Target, a YbjN domain-containing protein from Corynebacterium vitaeruminis: MTTPITMARVAEILTRGNFTFSQTEAGGVVVPYSDFSLYLTVSDLLFMSTSRWRYEIPASRRAELADFVAERNSHLIAPAFTFQDTGSGYVLTLKSDHPIAGGLSTPQLVALLDTQIQLHAAAAGMLAARFPELVESHANGGKP

Starting design, a 63-residue minibinder: MTLKEAKEKLKKYAKKYGGNYPSFYYESLTLLENQVEIGKDPEEAYEKAMSLLERFYEAEEEE

Predicted complex (target, then binder):
Amino acid sequence: MTTPITMARVAEILTRGNFTFSQTEAGGVVVPYSDFSLYLTVSDLLFMSTSRWRYEIPASRRAELADFVAERNSHLIAPAFTFQDTGSGYVLTLKSDHPIAGGLSTPQLVALLDTQIQLHAAAAGMLAARFPELVESHANGGKP
Amino acid sequence: MTLKEAKEKLKKYAKKYGGNYPSFYYESLTLLENQVEIGKDPEEAYEKAMSLLERFYEAEEEE
Repeated sequence: MTTPITMARVAEILTRGNFTFSQTEAGGVVVPYSDFSLYLTVSDLLFMSTSRWRYEIPASRRAELADFVAERNSHLIAPAFTFQDTGSGYVLTLKSDHPIAGGLSTPQLVALLDTQIQLHAAAAGMLAARFPELVESHANGGKP
Repeated sequence: MTLKEAKEKLKKYAKKYGGNYPSFYYESLTLLENQVEIGKDPEEAYEKAMSLLERFYEAEEEE
């Protein structure tokens, strides 16, 4: 049986799965991971997942970042890669949106959530493989 | 199992069900490819992607 997707249903699934998460000001949730934070939100038309990669890209590497993002977006349906200027460098925000007309059953919603987690985790893995020194610097206390 | 073989198996599955919610099917293929690109064993990545497809598309039949 399908029912409308709501943040209450999403939060219940995360609670049953023993996820650590917290609520956002916008009415969604954030699920923290070591290399990224995953934001989940629902509107009338969309289930939206957004991740923010934890490591800032140095300004000196903008061209490499832009080329990587363009290449990924030319090949991938999801997640879409974007980056924003922070004044000291760039941060990556990755997005995947799903139409939700007609709702989903609970097993379907669980599968959708698991897929979003895995997609964003794989994308974070690609970023770590592309910019491994940023991850290593963080692991060593943020210093080379 | 190779990535090519894994993708072929997912495509055969999609012929049965993938007309409903095609974005989920395409995300599952993307996940398989991405998992292998970051170093996961193709058979393990296939099993994960297929289990998600089965749960999503076959759940309607179980209710």

The site is a largely helical face of the target, running from P107 to M126 and bordered by R72, the loop around A78 and the strand residues S96 and H98. The binder rests its second and third helices against it. Below, positions 21 to 63 belong to the binder, while M1 and positions from 72 upward belong to the target. Every structure and outcome here comes from computation, and nothing has been measured in a laboratory.

## Design 1: L52I

The binder bearing L52I is predicted to engage the target less tightly than the starting design does. L52, in helix 3, lies against the target's D114 and T115. Isoleucine keeps D114 but trades T115 for A111. The two side chains are equal in size, so the earlier branching of isoleucine is the likely cost.

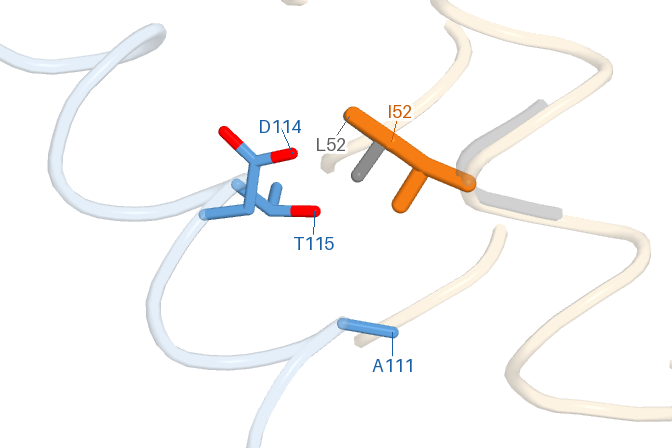
L52I beside A111, D114 and T115, with the old side chain gray, the new one orange and target residues blue. Only one of the repeated predictions is pictured each time, with dashes for its possible hydrogen bonds; only those that persist from model to model count as bonds in the text.

## Design 2: E27D/R55E

Carrying E27D/R55E, the binder is expected to bind worse than the running best. In helix 2, the shorter D27 keeps the hydrogen bonds to S96, H98 and Q116 but no longer packs against A78 or H98. In helix 3, E55 gives up P107 and V110 and puts a negative charge near the target's D114. Repulsion is plausible, but either edit could be responsible.

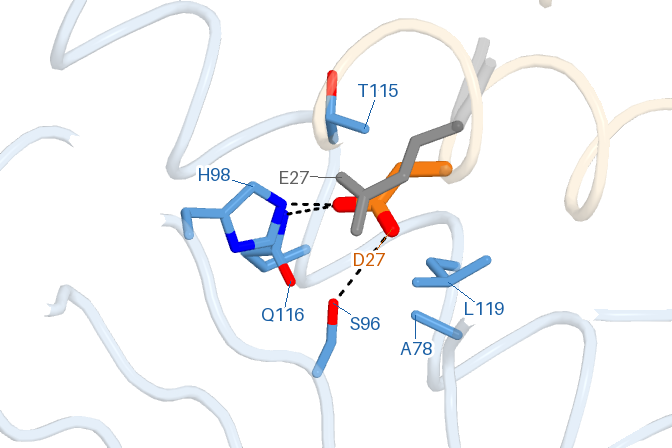
E27D with target residues A78, S96, H98, Q116 and L119.

## Design 3: L52Y

The predicted change in binding for L52Y is a large decrease. No reliable binding arrangement emerges, so there are no new contacts to read. A phenol ring may be too bulky for the space leucine occupies against D114 and T115.

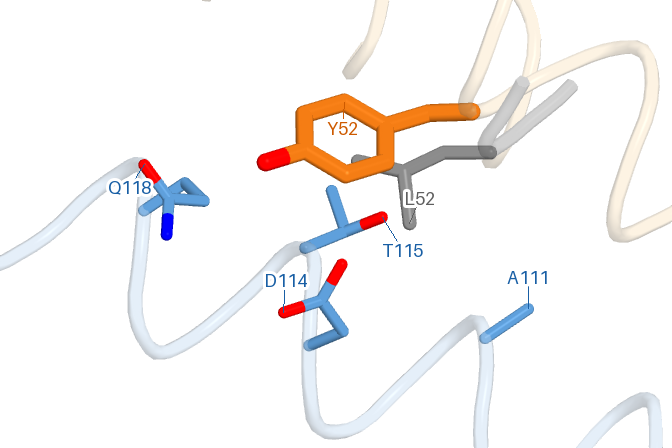
L52Y with target residues A111, D114, T115 and Q118.

## Design 4: E37P

As a result of E37P, much of the predicted affinity is lost. E37 forms a salt bridge with the target's R72 and leans on M126, whereas the proline variant cannot be placed with confidence. Proline removes the charge and lacks the backbone NH that a helix uses for hydrogen bonding, so it probably distorts helix 2.

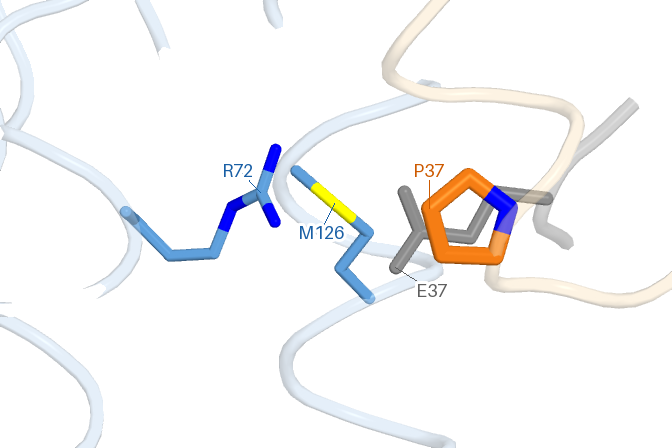
E37P with target residues R72 and M126.

## Design 5: I38F/A59W

I38F/A59W counts as a loser for predicted binding. Near the end of helix 2, F38 keeps G125 and M126 but loses A122. In helix 3, A59 touches only P107, while W59 also reaches M1, S105 and Q108. Wider contact does not guarantee a better fit, though the cost cannot be assigned to either ring alone.

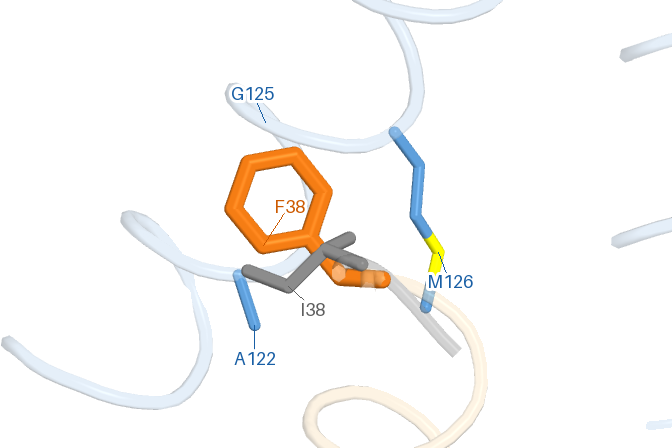
I38F with target residues A122, G125 and M126.

## Design 6: F24W

The binder bearing F24W is modelled as engaging the target far less tightly than the running best does. F24, in helix 2, sits on a mostly nonpolar patch formed by A111, L112 and T115. With tryptophan the complex becomes uncertain, suggesting that the larger ring does not fit there.

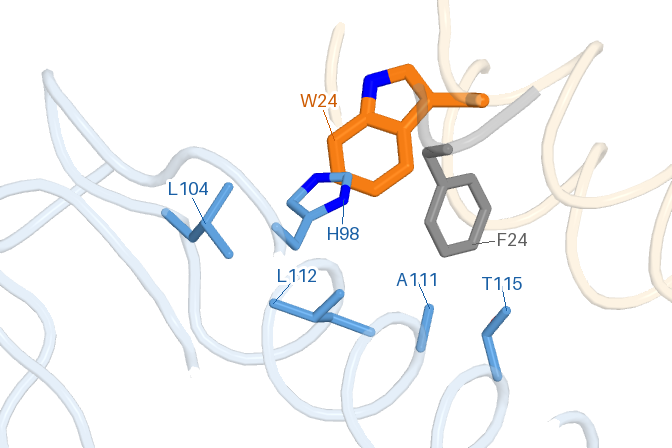
F24W with target residues H98, L104, A111, L112 and T115.

## Design 7: E37Q/R55Q

Carrying E37Q/R55Q, the binder is predicted to bind much like the running best, and the edits are not kept. Q37 loses the salt bridge and only grazes R72 and M126. Q55 leaves V110 but stays against P107 and A111, adding a hydrogen bond to the P107 backbone. Neither charge appears essential, although one edit could be offsetting the other.

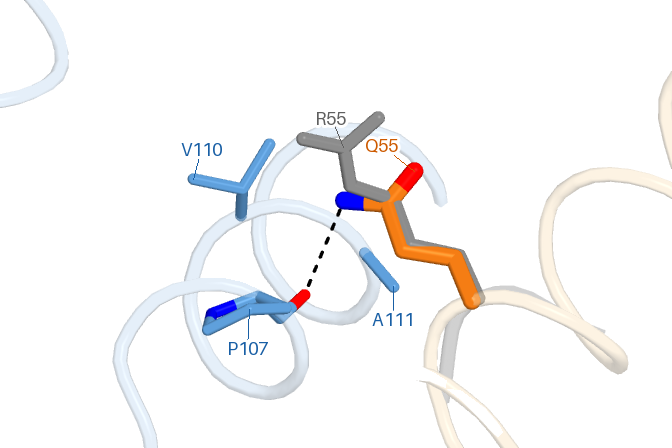
R55Q with target residues P107, V110 and A111.

## Design 8: F24Y

The computed change in binding for F24Y is a decrease. Y24 keeps the packing on A111, L112 and T115, and its hydroxyl adds hydrogen bonds to T115 and the A111 backbone. Meanwhile, the binder's R55 leaves P107 and V110 for a salt bridge with D114, and A59 moves from P107 to Q108. Accommodating the hydroxyl may shift helix 3 at a cost the new bonds do not repay.

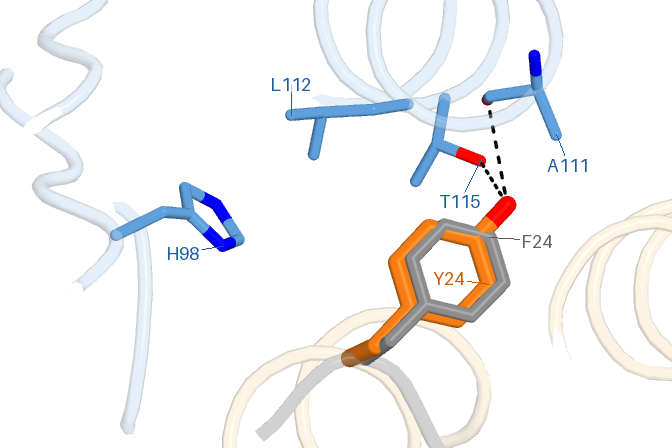
F24Y with target residues H98, A111, L112 and T115.

## Design 9: R55I

With R55I, a large share of the expected affinity is lost. Arginine lies along P107, V110 and A111, but the isoleucine variant yields no trustworthy complex. Since glutamine is tolerated in design 7, lost charge seems a poorer explanation than the short, branched shape.

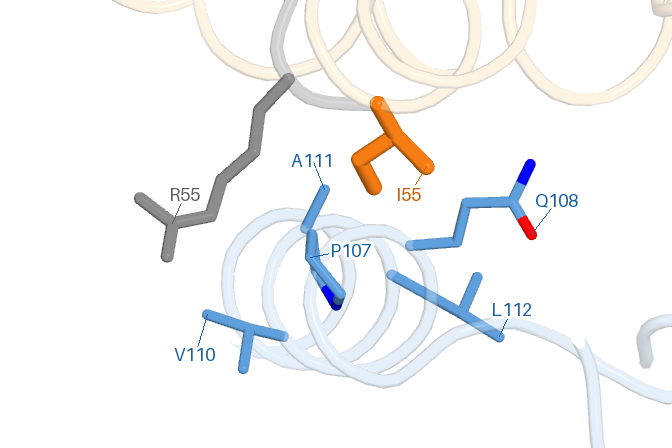
R55I laid onto the earlier design's pose, with target residues P107, Q108, V110, A111 and L112.

## Design 10: E63Y

E63Y comes out a loser for modelled binding. Like glutamate, tyrosine at the binder's C-terminus packs against the target's M1 and hydrogen bonds to its backbone. Elsewhere, Y21 loses its bond to G103 and R55 leaves V110, while T30 and L52 pick up contacts. These mixed changes do not clearly explain the result.

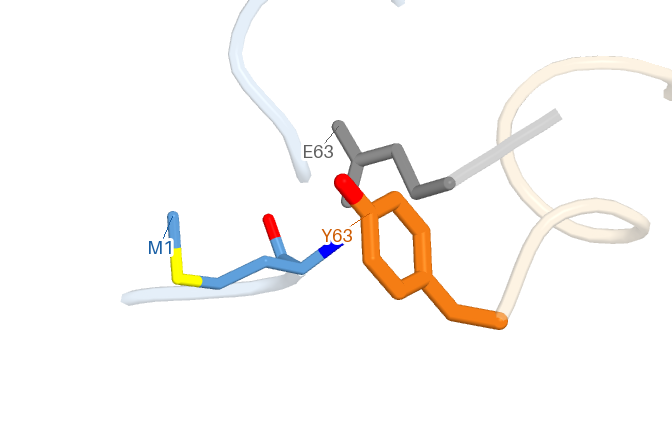
E63Y with target residue M1, the old binder laid onto the new pose.

## Design 11: Q35L/A59G

The binder bearing Q35L/A59G is predicted to engage the target more tightly than the running best does, and it takes over that role. In helix 2, Q35 only brushes Q118 and A122, and L35 only brushes A122. G59 gives up most of alanine's contact with P107. The contacts do not account for the gain. Leucine may steady its helix, or glycine may allow a closer approach, but neither edit is tested alone.

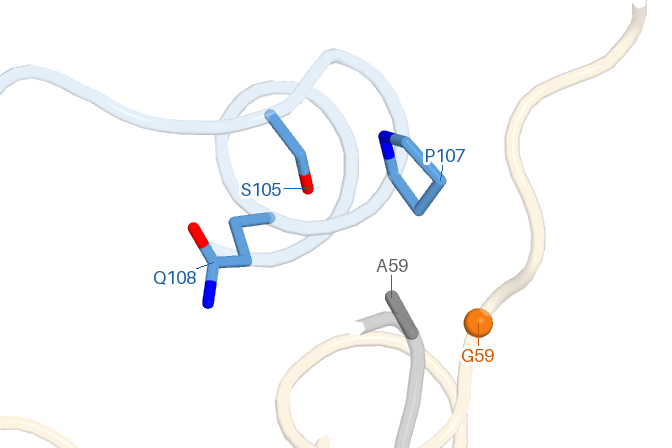
A59G with target residues S105, P107 and Q108.

## Design 12: I38L

Carrying I38L, the binder is expected to bind worse than the running best. Leucine meets the same A122, G125 and M126 as isoleucine. Farther away, K48 exchanges its salt bridge with D114 for a hydrogen bond to Q118, and R55 slips off P107 and V110. The altered branching may tilt the binder enough to disturb helix 3.

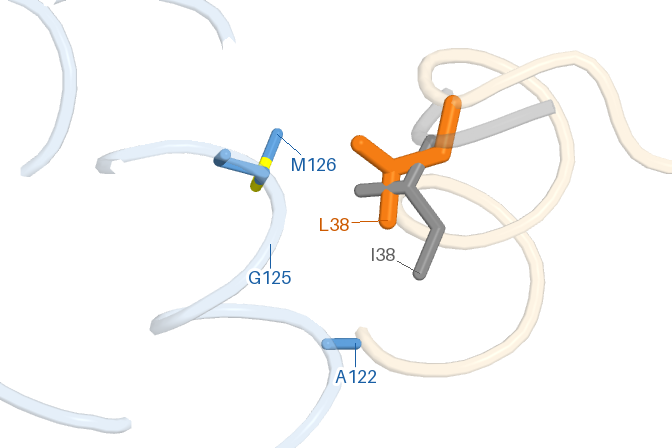
I38L with target residues A122, G125 and M126.

## Design 13: R55V

The predicted change in binding for R55V is a steep decrease. Arginine's packing on P107, V110 and A111 gives way to a complex too uncertain to interpret. Valine, like isoleucine, branches at the beta carbon, which tends to disfavor helices and may crowd the target here.

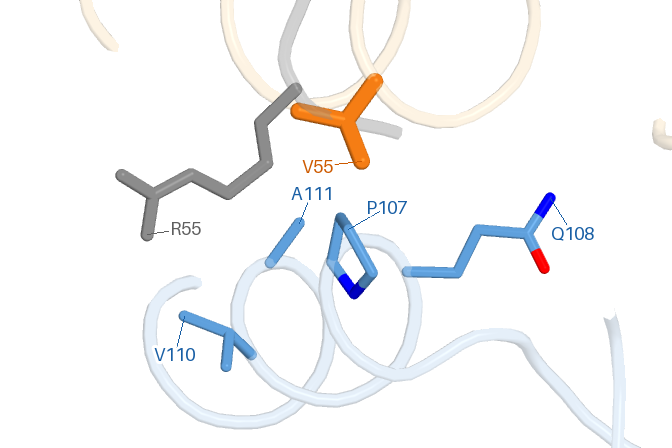
R55V with target residues P107, Q108, V110 and A111.

## Design 14: E37F

As a result of E37F, predicted affinity falls sharply. F37 still lies against R72 and M126, but the salt bridge is gone. Glutamine also lacks that bridge and is tolerated in design 7, so the likelier problem is a bulky nonpolar ring beside the charged R72.

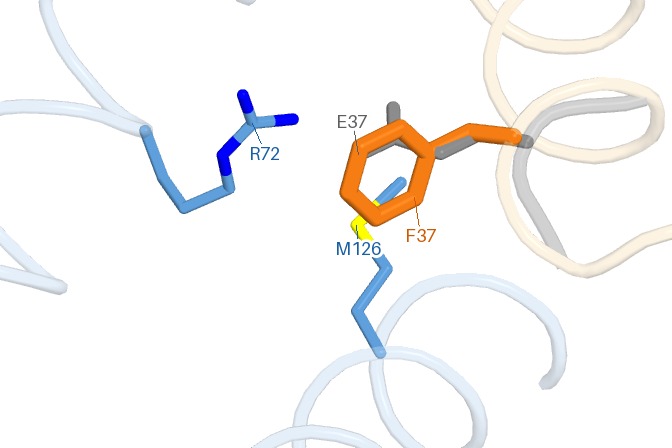
E37F with target residues R72 and M126.

## Design 15: E27L

E27L counts as a winner for predicted binding and joins Q35L/A59G in the running best. Leucine gives up the hydrogen bonds to S96, H98 and Q116 and the contact with A78, and packs against H98, T115 and L119. Nearby, the binder's S23 settles against H98 and P99, and Y21 bonds to Q108, though Y26 leaves I77. Burying a carboxylate means stripping away its water, and leucine probably gains by filling this space without that penalty.

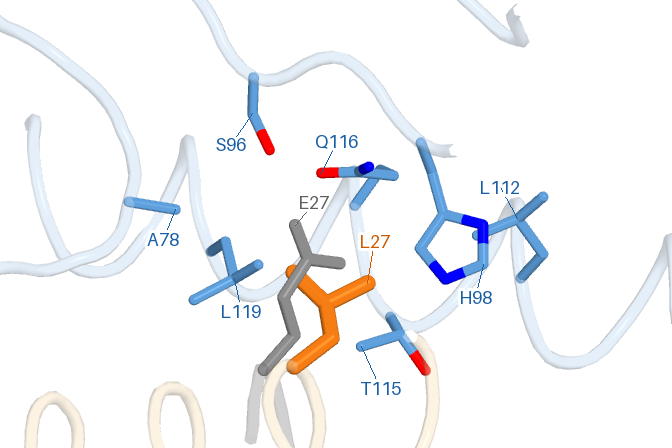
E27L with target residues S96, H98, T115, Q116 and L119.

## Design 16: T30I/L52A

The binder bearing T30I/L52A is computed to engage the target about as tightly as the running best does, and the edits are not kept. In helix 2, I30 keeps A78 and trades L119 for I77. A52 makes only faint contact with A111 and T115, and K48 loses both D114 and Q118. Either both edits are mild, or a gain at one position hides a loss at the other.

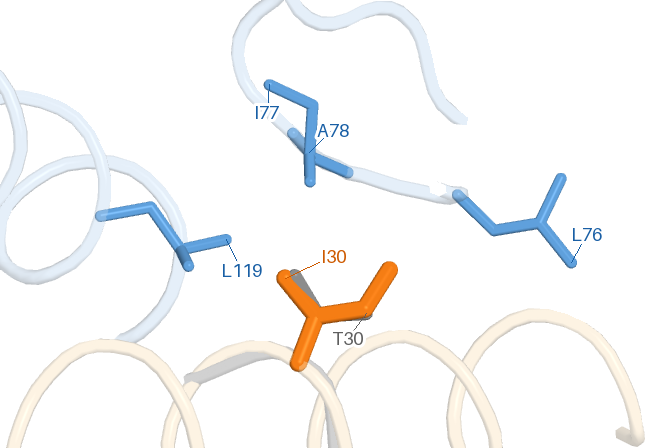
T30I with target residues L76, I77, A78 and L119.

## What the target favors

The best design overall carries E27L/Q35L/A59G and is predicted to bind far better than the start, with a confidently modelled interface.

Final design: MTLKEAKEKLKKYAKKYGGNYPSFYYLSLTLLENLVEIGKDPEEAYEKAMSLLERFYEGEEEE

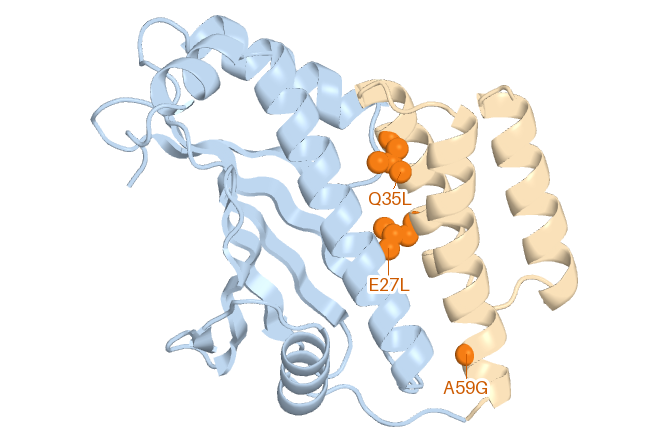
The whole final complex, with the target pale blue, the binder pale orange and the side chains that differ from the start as orange spheres.

The predictions favor a nonpolar core on helix 2, with F24 against A111, L112 and T115, L27 against H98, T115 and L119, L31 against T115, Q118 and L119, and I38 against A122 and M126. Leucine outperforms hydrogen-bonding glutamate at position 27. Shape matters too, since position 24 prefers phenylalanine to larger rings and position 38 prefers isoleucine to leucine.

On helix 3, F56 rests against L104, Q108 and A111, and position 52 prefers leucine to isoleucine or tyrosine. G59, whose backbone bonds to S105 in the final model, is favored together with L35, though their separate contributions are unknown.

At the edges, the predictions favor flexible polar side chains: glutamate at 37 facing R72, and arginine at 55 along P107, V110 and A111, with glutamines tolerated as a pair. They argue against proline or phenylalanine at 37, beta-branched residues at 55, tyrosine at 63 and, less certainly, a negative charge near the target's D114.